# Mutating an antibody Fv against DsrE

The target is the bacterial sulfur reduction protein DsrE: MEYPEFLLTLTAHERDSNNVTIAFTMGMKGAQKGYKTELILLSDGVHLAKKGYAETIDIGAPFKPMAELLPAFLEAGGTLKVCGNCMEHNGVKEEDLVEEAEIVSADYVVDAVMNSKRSLQLN

The starting Fv, numbered sequentially along each chain: VH: QVQLVQSGAEVKKPGSSVKVSCKASGGTSSISNISWVRQAPGQGLEYLGEVFSIDDGTNYNKKFKGRVTITADKSTSTAYMELSSLRSEDTAVYYCARSDISYENFISPFAYWGQGTMVTVSS VL: DVVMTQSPLSLPVTLGQPASISCRSSQSLDDPGRRIRLNWFQQRPGQSPRRLIYKVSNRASGVPDRFSGSGSGTDFTLKISRVEAEDVGVYYCMQRYWAPYTFGQGTKLEIK

Co-folded model of the target and the binder:
């Protein structure tokens, strides 16, 4: 099993729109540079994977809005993971998620952190 | 629906440069990257690199690093690939390709291909 | 770079018979999320490449259901259940998981 080279974790949702924007910007840039890049949503961050949710986040220039950043991250080859227990705790259902999001276990999250080359963790 | 129309065939001398254009028309003008692939006569396909529409970021195959420049002009919906210091082994058909971004961020890479541009390098 | 190796390189097939093309990668393409970025393309004589299969087994729009893809890890297969005359061309696998993206060397399918 291959783990990411560049791992991001994000616990924030719209309550810290700056960190959301930074996480997806750095994830997009990592993927563009050819690093195997993965972003894992934890805690409140799981809401960002819901259809239509991230599109409401726009912190303004010079940053791009999340409506552009999420698809750009995915198109550059980034992968989006969502903690299953965090989804259950937050009432987020699998049917609510964007198609590219994948549900992962706590065991996977620990393995990804321990086996990635570098990580950036935003809260 | 999306169509990719490339510039016409070119004959170049060794050591010169070539710039091939790829104009997108029809369909959505949404966020998507343009990739470039070449095919030498009687040979297989080779990836050159891509430009990301969100920020004009690029990623190049390291085999062509320093010789290839890929750009985009959003105002004309046109991407360009410039290859410098041409050698006879650069004789090939050059293709552009684009992703399809469907409902709910489904990314379908290399969904649309241009017609190809023959570049002949001879002395 | 990840090397993609196709077998066979030349594939003569009788009309109406099945065809199978193998593609092997030099490194695993498995992702923990099981979304393997392995694609198949068809290039008919004199034409641009056309995408057939993405993510190992998903048919692109307009691709007949006689085409199917399978595999994981390092080993992938494209199958045509019943070859038709319009299937003549060269078939390429491509990985989009490790930079730079790389293609197999191609399999030329011919009607014998």
């Amino acid at each position: 099993m291959e783990y990411p080279e560049f791992l991001l974790t994000l616990t924030a949702h719209e309550r810290d729109s700056n960190n959301v924007t930074i996480a997806f910007t750095m994830g997009m840039k990592g993927a563009q540079k050819g690093y195997k890049t993965e972003l894992i949503l934890l805690s409140d961050g799981v809401h960002l994977a819901k259809k239509g949710y991230a599109e409401t986040i726009d912190i303004g220039a010079p940053f791009k809005p999340m409506a552009e950043l999420l698809p750009a991250f995915l198109e550059a080859g980034g992968t989006l993971k969502v903690c299953g227990n965090c989804m259950e705790h937050n009432g987020v259902k699998e049917e609510d998620l964007v198609e590219e999001a994948e549900i992962v276990s706590a065991d996977y999250v620990v393995d990804a952190v321990m086996n990635s080359k570098r990580s950036l963790q935003l809260n | 629906q999306v169509q990719l129309v490339q510039s016409g065939a070119e004959v170049k001398k060794p050591g010169s440069s070539v710039k091939v254009s790829c104009k997108a028309s029809g369909g959505t003008s949404s966020i998507s990257n343009i990739s470039w692939v070449r095919q030498a006569p009687g040979q297989g396909l080779e990836y050159l690199g891509e430009v990301f529409s969100i920020d004009d970021g690029t990623n190049y195959n390291k085999k062509f690093k320093g010789r290839v420049t890929i750009t985009a002009d959003k105002s004309t919906s046109t991407a360009y690939m410039e290859l410098s210091s041409l050698r006879s082994e650069d004789t090939a058909v050059y293709y552009c390709a684009r992703s399809d971004i469907s409902y709910e961020n489904f990314i379908s890479p290399f969904a649309y291909w241009g017609q190809g541009t023959m570049v002949t390098v001879s002395s | 770079d990840v090397v993609m190796t196709q077998s066979p390189l030349s594939l003569p097939v009788t009309l109406g018979q099945p065809a199978s093309i193998s593609c092997r990668s030099s490194q695993s393409l498995d992702d923990p999320g099981r979304r393997i970025r392995l694609n198949w393309f068809q290039q008919r004589p004199g034409q641009s490449p056309r995408r057939l299969i993405y993510k190992v087994s998903n048919r692109a729009s307009g691709v007949p259901d006689r085409f199917s893809g399978s595999g994981s890890g390092t080993d992938f297969t494209l199958k045509i259940s019943r070859v038709e005359a319009e299937d003549v061309g060269v078939y390429y696998c491509m990985q989009r998981y490790w930079a730079p993206y790389t293609f197999g060397q191609g399999t030329k399918l011919e009607i014998k």

All structures and binding changes here are computed predictions, not measurements.

## VH N59D

Is this candidate likely to gain or lose affinity?

Prediction: Likely to lose a great deal.

VH N59 in CDR-H2 rests against target Q32 and hydrogen-bonds to its backbone. Aspartate lacks the amide donor, which may explain the loss, but the candidate has no reliable pose. The starting design remains the baseline.

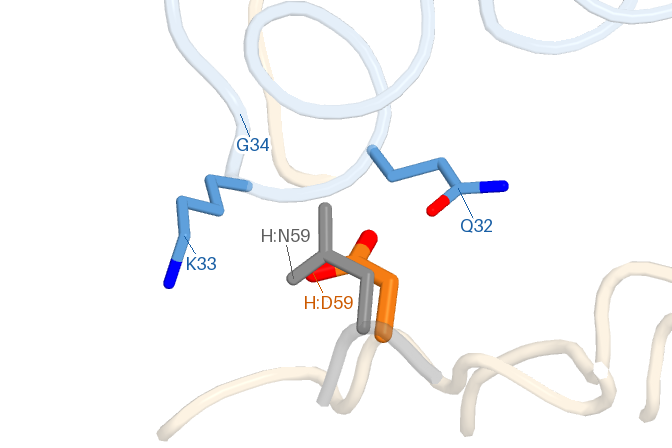
VH N59D near target Q32, K33 and G34, with the old side chain gray, the new one orange and target residues blue. In every panel, a dashed line is a polar contact in that particular model; the text follows the consensus of the predictions, so the two can differ.

## VH I101L + VL R37M + VL Y101F

Are these mutations expected to make binding less effective?

Prediction: Yes, less effective.

Methionine cannot reproduce the hydrogen bond from VL R37 to the target G77 backbone. VH I101 and VL Y101 only graze the target, making the arginine's removal a plausible cause, though the new pose is uncertain. The baseline stays.

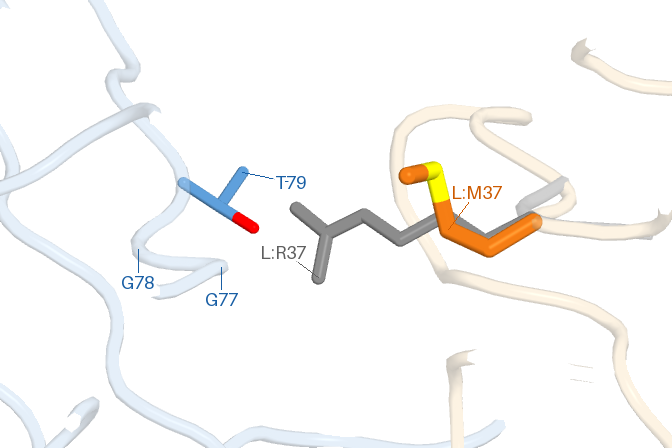
VL R37M near target G77, G78 and T79.

## VH D55G + VL Y97F + VL W98L

Is this candidate modelled as a stronger or weaker binder than the baseline?

Prediction: A much weaker one.

VH D55 forms a salt bridge with target K29 and a hydrogen bond with Q32. VL Y97 hydrogen-bonds to target K36, and VL W98 lies against target E2. No dependable pose emerges, perhaps because a carboxylate, a hydroxyl and a large ring disappear together. None is kept.

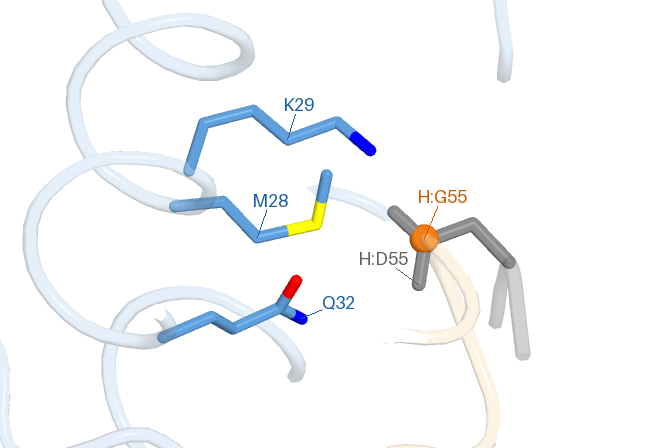
VH D55G near target M28, K29 and Q32.

## VH N105Y

How would you characterise the computed binding outcome?

Prediction: Improved binding.

In CDR-H3, VH N105 only skims the target. Tyrosine packs against target E55, L70, P71 and V98 and hydrogen-bonds to E55. A hydroxyl-tipped ring seems well suited to this hydrophobic patch with an acidic edge. The mutation joins the baseline.

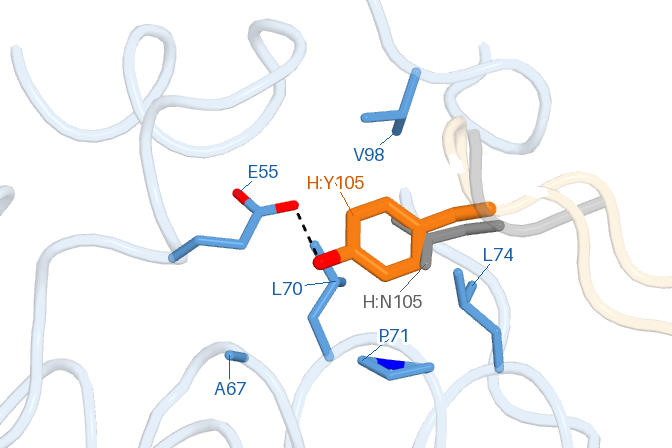
VH N105Y near target E55, L70, P71 and V98.

## VH D55S + VH G57N + VH N59S

Is this candidate predicted to bind more strongly?

Prediction: No, it appears to bind far more weakly.

All three CDR-H2 positions border target Q32. The short serines may miss the hydrogen bonds of VH D55 and N59, and the charge pairing with target K29 is gone. The pose is too uncertain to confirm this explanation. The baseline stands.

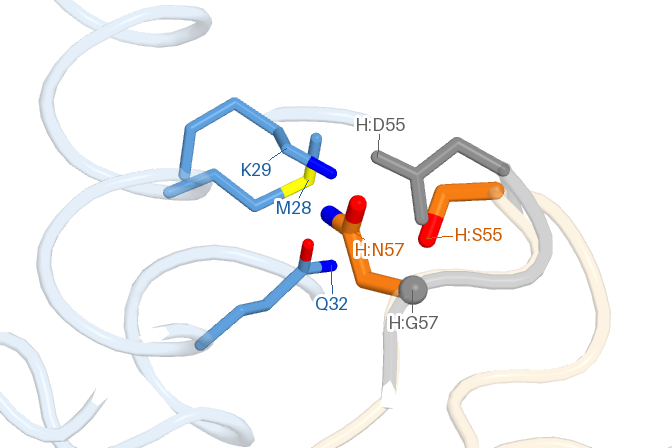
VH D55S + VH G57N near target M28, K29 and Q32, with the candidate laid onto the earlier pose.

## VL P32K + VL A99R

By your best estimate, does this pair strengthen, weaken or preserve binding?

Prediction: Strengthens it greatly, by this estimate.

In CDR-L1, VL K32 keeps proline's contact with target Y108 and adds M1. In CDR-L3, VL R99 hydrogen-bonds to the target A76 backbone, whereas alanine merely brushed target G34. VL R34 also gains salt bridges to target E94 and E102, although bridges to target K51 and K81 disappear. Longer, basic side chains may suit this acid-rich surface. Both mutations carry forward, their separate effects unknown.

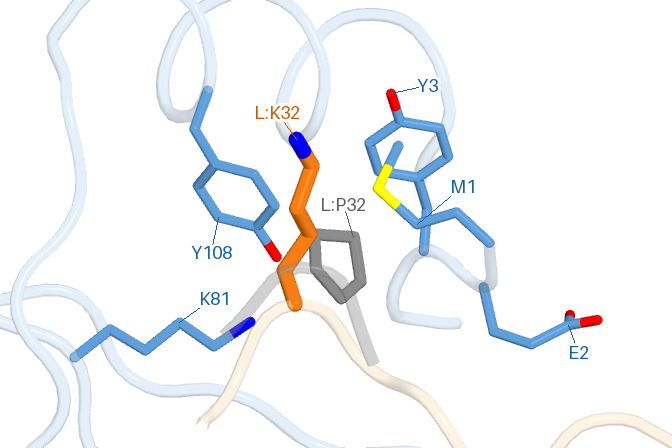
VL P32K near target M1, E2 and Y108.

## VH F52S + VL Y97Q

Is a gain or a loss of affinity more likely?

Prediction: A loss is likely.

VH F52 covers target Q32 and A76, while VL Y97 contacts target E2 and hydrogen-bonds to K36. Serine and glutamine scarcely reach the target, suggesting that aromatic bulk matters at one or both sites. Neither is kept.

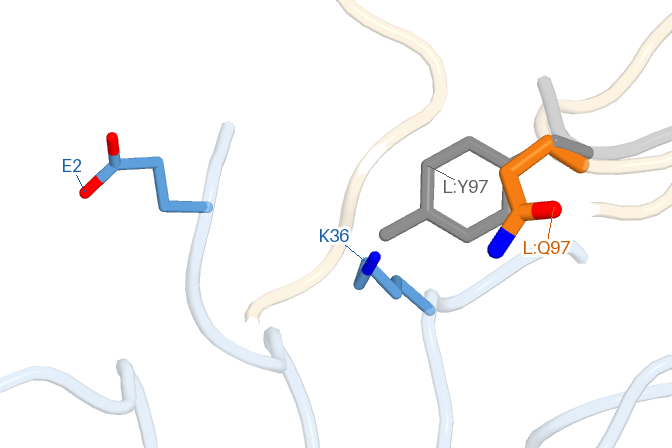
VL Y97Q near target E2 and K36.

## VH I101V + VH F106L + VL G33I

Does this set render the modelled binding less effective?

Prediction: Yes, less effective.

VL I33 gains packing against target V104, and VH L106 retains contact with target E99. However, the shorter VH V101 loosens its contact with target E75, and VL R34 and R35 lose salt bridges to target E94 and E99. These losses may outweigh the gains. The baseline holds.

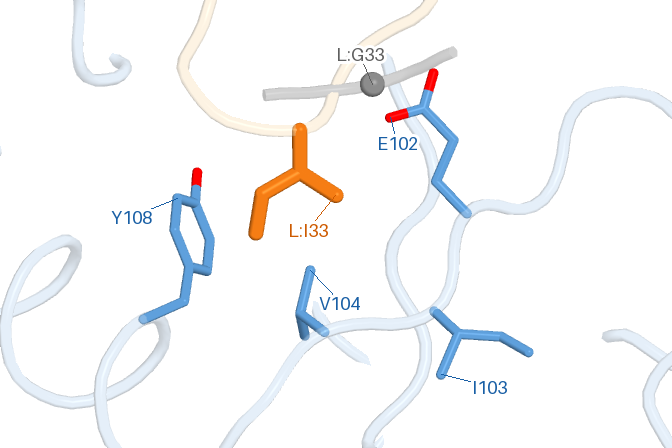
VL G33I near target E102, V104 and Y108.

## VH F106L + VH I107L + VL N58R

Should we expect a stronger binder than the baseline, or a weaker one?

Prediction: A stronger binder.

VL position 58 in CDR-L2, previously without a stable contact, now forms a salt bridge with target E99. VH L106 still touches that glutamate. VH L107 trades packing on target L74 for E75 and keeps its backbone hydrogen bond to E100. The new charge pair plausibly helps, but is not tested alone. All three mutations enter the baseline.

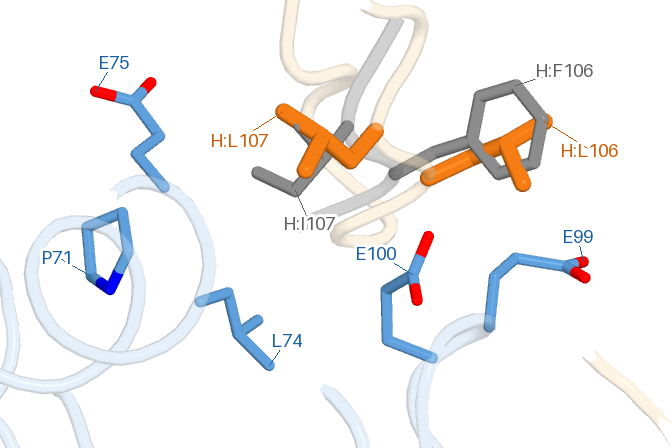
VH F106L + VH I107L near target L74, E75, E99 and E100.

## VH I54Q + VH Y105F + VL W98H

What binding outcome do you predict?

Prediction: Impaired binding.

VH I54 spans target M28, K64, E68, L69 and A72, of which glutamine retains only A72. VH F105 lacks the hydroxyl to bond with target E55. VL H98 exchanges packing on target E2 for a hydrogen bond to K36, apparently too little compensation. The set is dropped.

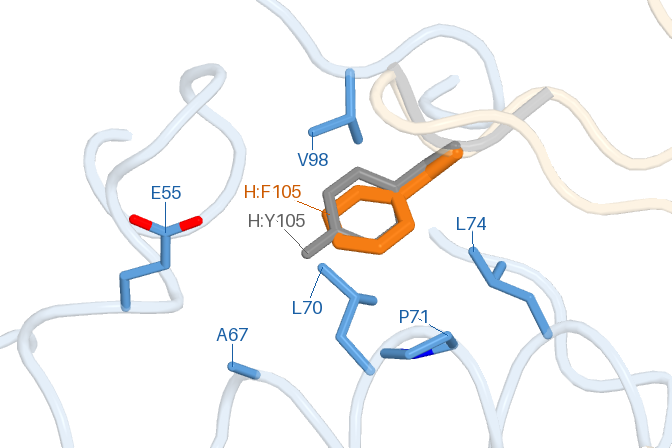
VH Y105F near target E55, L70, P71 and V98.

## VH I101V + VL I36L

Is this pair predicted to give stronger binding?

Prediction: No, it appears much weaker.

VH V101 keeps target P71 and E75 but loses L74, and VH Y105 loses its backbone hydrogen bond with target E100. Neither residue at VL position 36 makes a lasting target contact. These modest changes do not fully explain so large a drop. The baseline is unchanged.

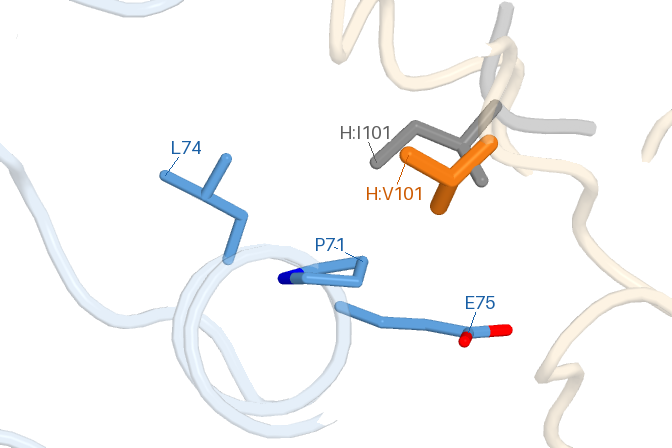
VH I101V near target P71, L74 and E75.

## VH N59T + VH I101M + VL K55N

Would you estimate that this set strengthens, weakens or preserves binding?

Prediction: Weakens it, by this estimate.

VH T59 preserves the hydrogen bond to the target Q32 backbone, and VH M101 still meets target P71, L74 and E75. Neutral VL N55 gives up the salt bridge to target E100, the likeliest cost. None carries forward.

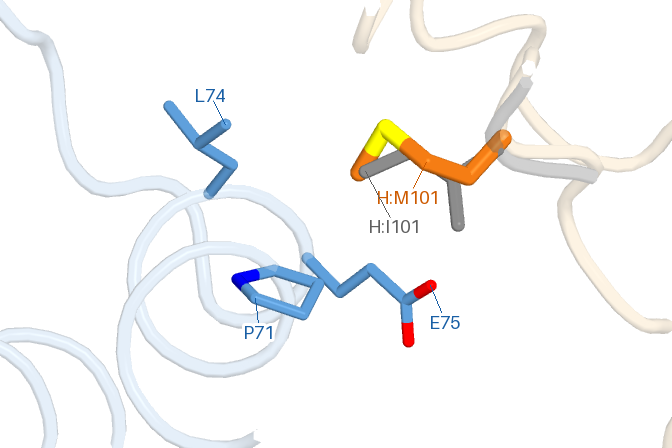
VH I101M near target P71, L74 and E75.

## VH I101V + VH Y105N

Is this candidate likely to gain affinity or lose it?

Prediction: Likely to lose it.

VH V101 lets go of target L74, and VH N105 retains none of tyrosine's stable contacts. The pose shifts and VH Y103 moves onto target E55, L70 and P71, seemingly without making up the difference. The baseline stays.

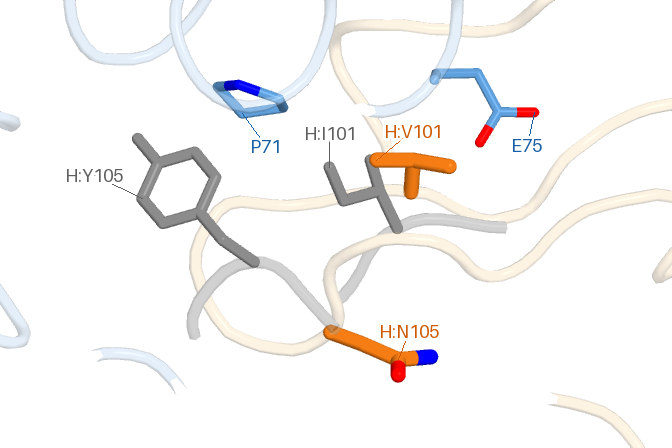
VH I101V + VH Y105N near target P71 and E75, with the old binder laid onto the new pose.

## VH N59E + VH L106K + VL D31F

Is binding expected to become less effective?

Prediction: Yes, far less effective.

VH E59 loses the hydrogen bond to the target Q32 backbone. VL F31 lies against target E2, without aspartate's backbone hydrogen bond to target K81. VH K106 touches target E99 but forms no salt bridge. As with VH N59D, an acid that cannot donate a hydrogen bond may contribute. The set is discarded.

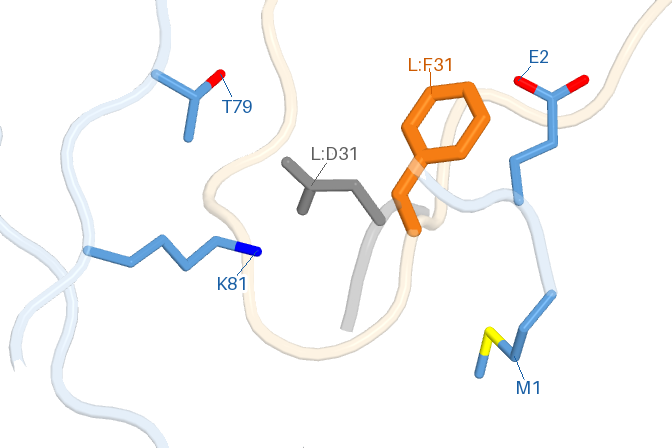
VL D31F near target M1, E2, T79 and K81.

## VH I101V + VL R34A + VL I36L

Which is predicted: a stronger binder than the baseline, or a weaker one?

Prediction: A stronger binder.

VL R34A gives up a salt bridge to target E94 and a backbone hydrogen bond to E102. The pose shifts, bringing the previously unengaged VL position 36 against target E99 and E100. VH V101 meets target A72 instead of L74, and VH Y103 reaches target E55 and A67.

VH I101V + VL I36L fares far worse on the same baseline, so VL R34A makes the difference in this combination, perhaps by freeing the loops to resettle. All three are kept.

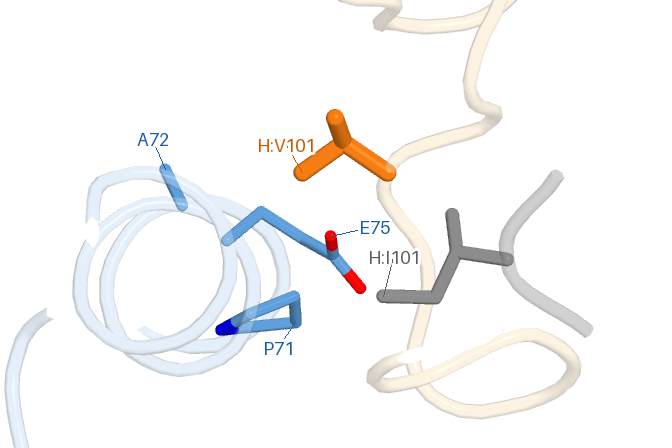
VH I101V near target P71, A72 and E75, with the old binder laid onto the new pose.

## The accumulated mutations

The best design carries VH I101V + N105Y + F106L + I107L and VL P32K + R34A + I36L + N58R + A99R. It is predicted to bind far better than the start, with a confidently modelled interface.

Its sequence: VH: QVQLVQSGAEVKKPGSSVKVSCKASGGTSSISNISWVRQAPGQGLEYLGEVFSIDDGTNYNKKFKGRVTITADKSTSTAYMELSSLRSEDTAVYYCARSDVSYEYLLSPFAYWGQGTMVTVSS VL: DVVMTQSPLSLPVTLGQPASISCRSSQSLDDKGARLRLNWFQQRPGQSPRRLIYKVSRRASGVPDRFSGSGSGTDFTLKISRVEAEDVGVYYCMQRYWRPYTFGQGTKLEIK

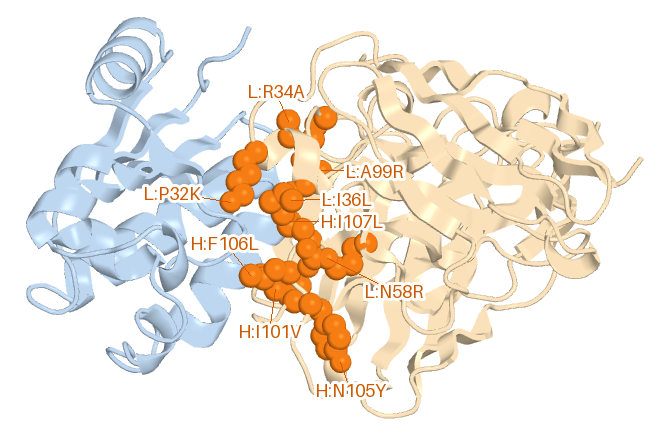
The whole final complex, with the target pale blue, the binder pale orange and side chains that differ from the start as orange spheres.

## What DsrE wants from a binder

The predictions favor hydrophobic side chains against the target's helices, supplied by VH F52, I54, V101, L106 and L107. They also favor a tyrosine over target E55, L70 and P71. VH Y105 fills that role first, and VH Y103 does in the final pose.

Around this core, they favor complementary charges: VL K55 and R58 at the target's E99–E100 patch, VL R96 at target E75, and VH D55 at target K29. Hydrogen-bond donors engage the target backbone, with VH N59 reaching Q32, VL R37 reaching L74 and G78, and VL R99 reaching A76. VL Y97 and W98 add aromatic packing on target K36.

The predictions disfavor an acid at VH position 59. They also disfavor sets that remove VH D55 or VL K55, or put polar, nonaromatic residues at VH F52, VH I54 or VL Y97, though individual blame is uncertain. Context matters too: VH I101V appears in an improved candidate only alongside VL R34A + VL I36L, a combination that sacrifices a salt bridge.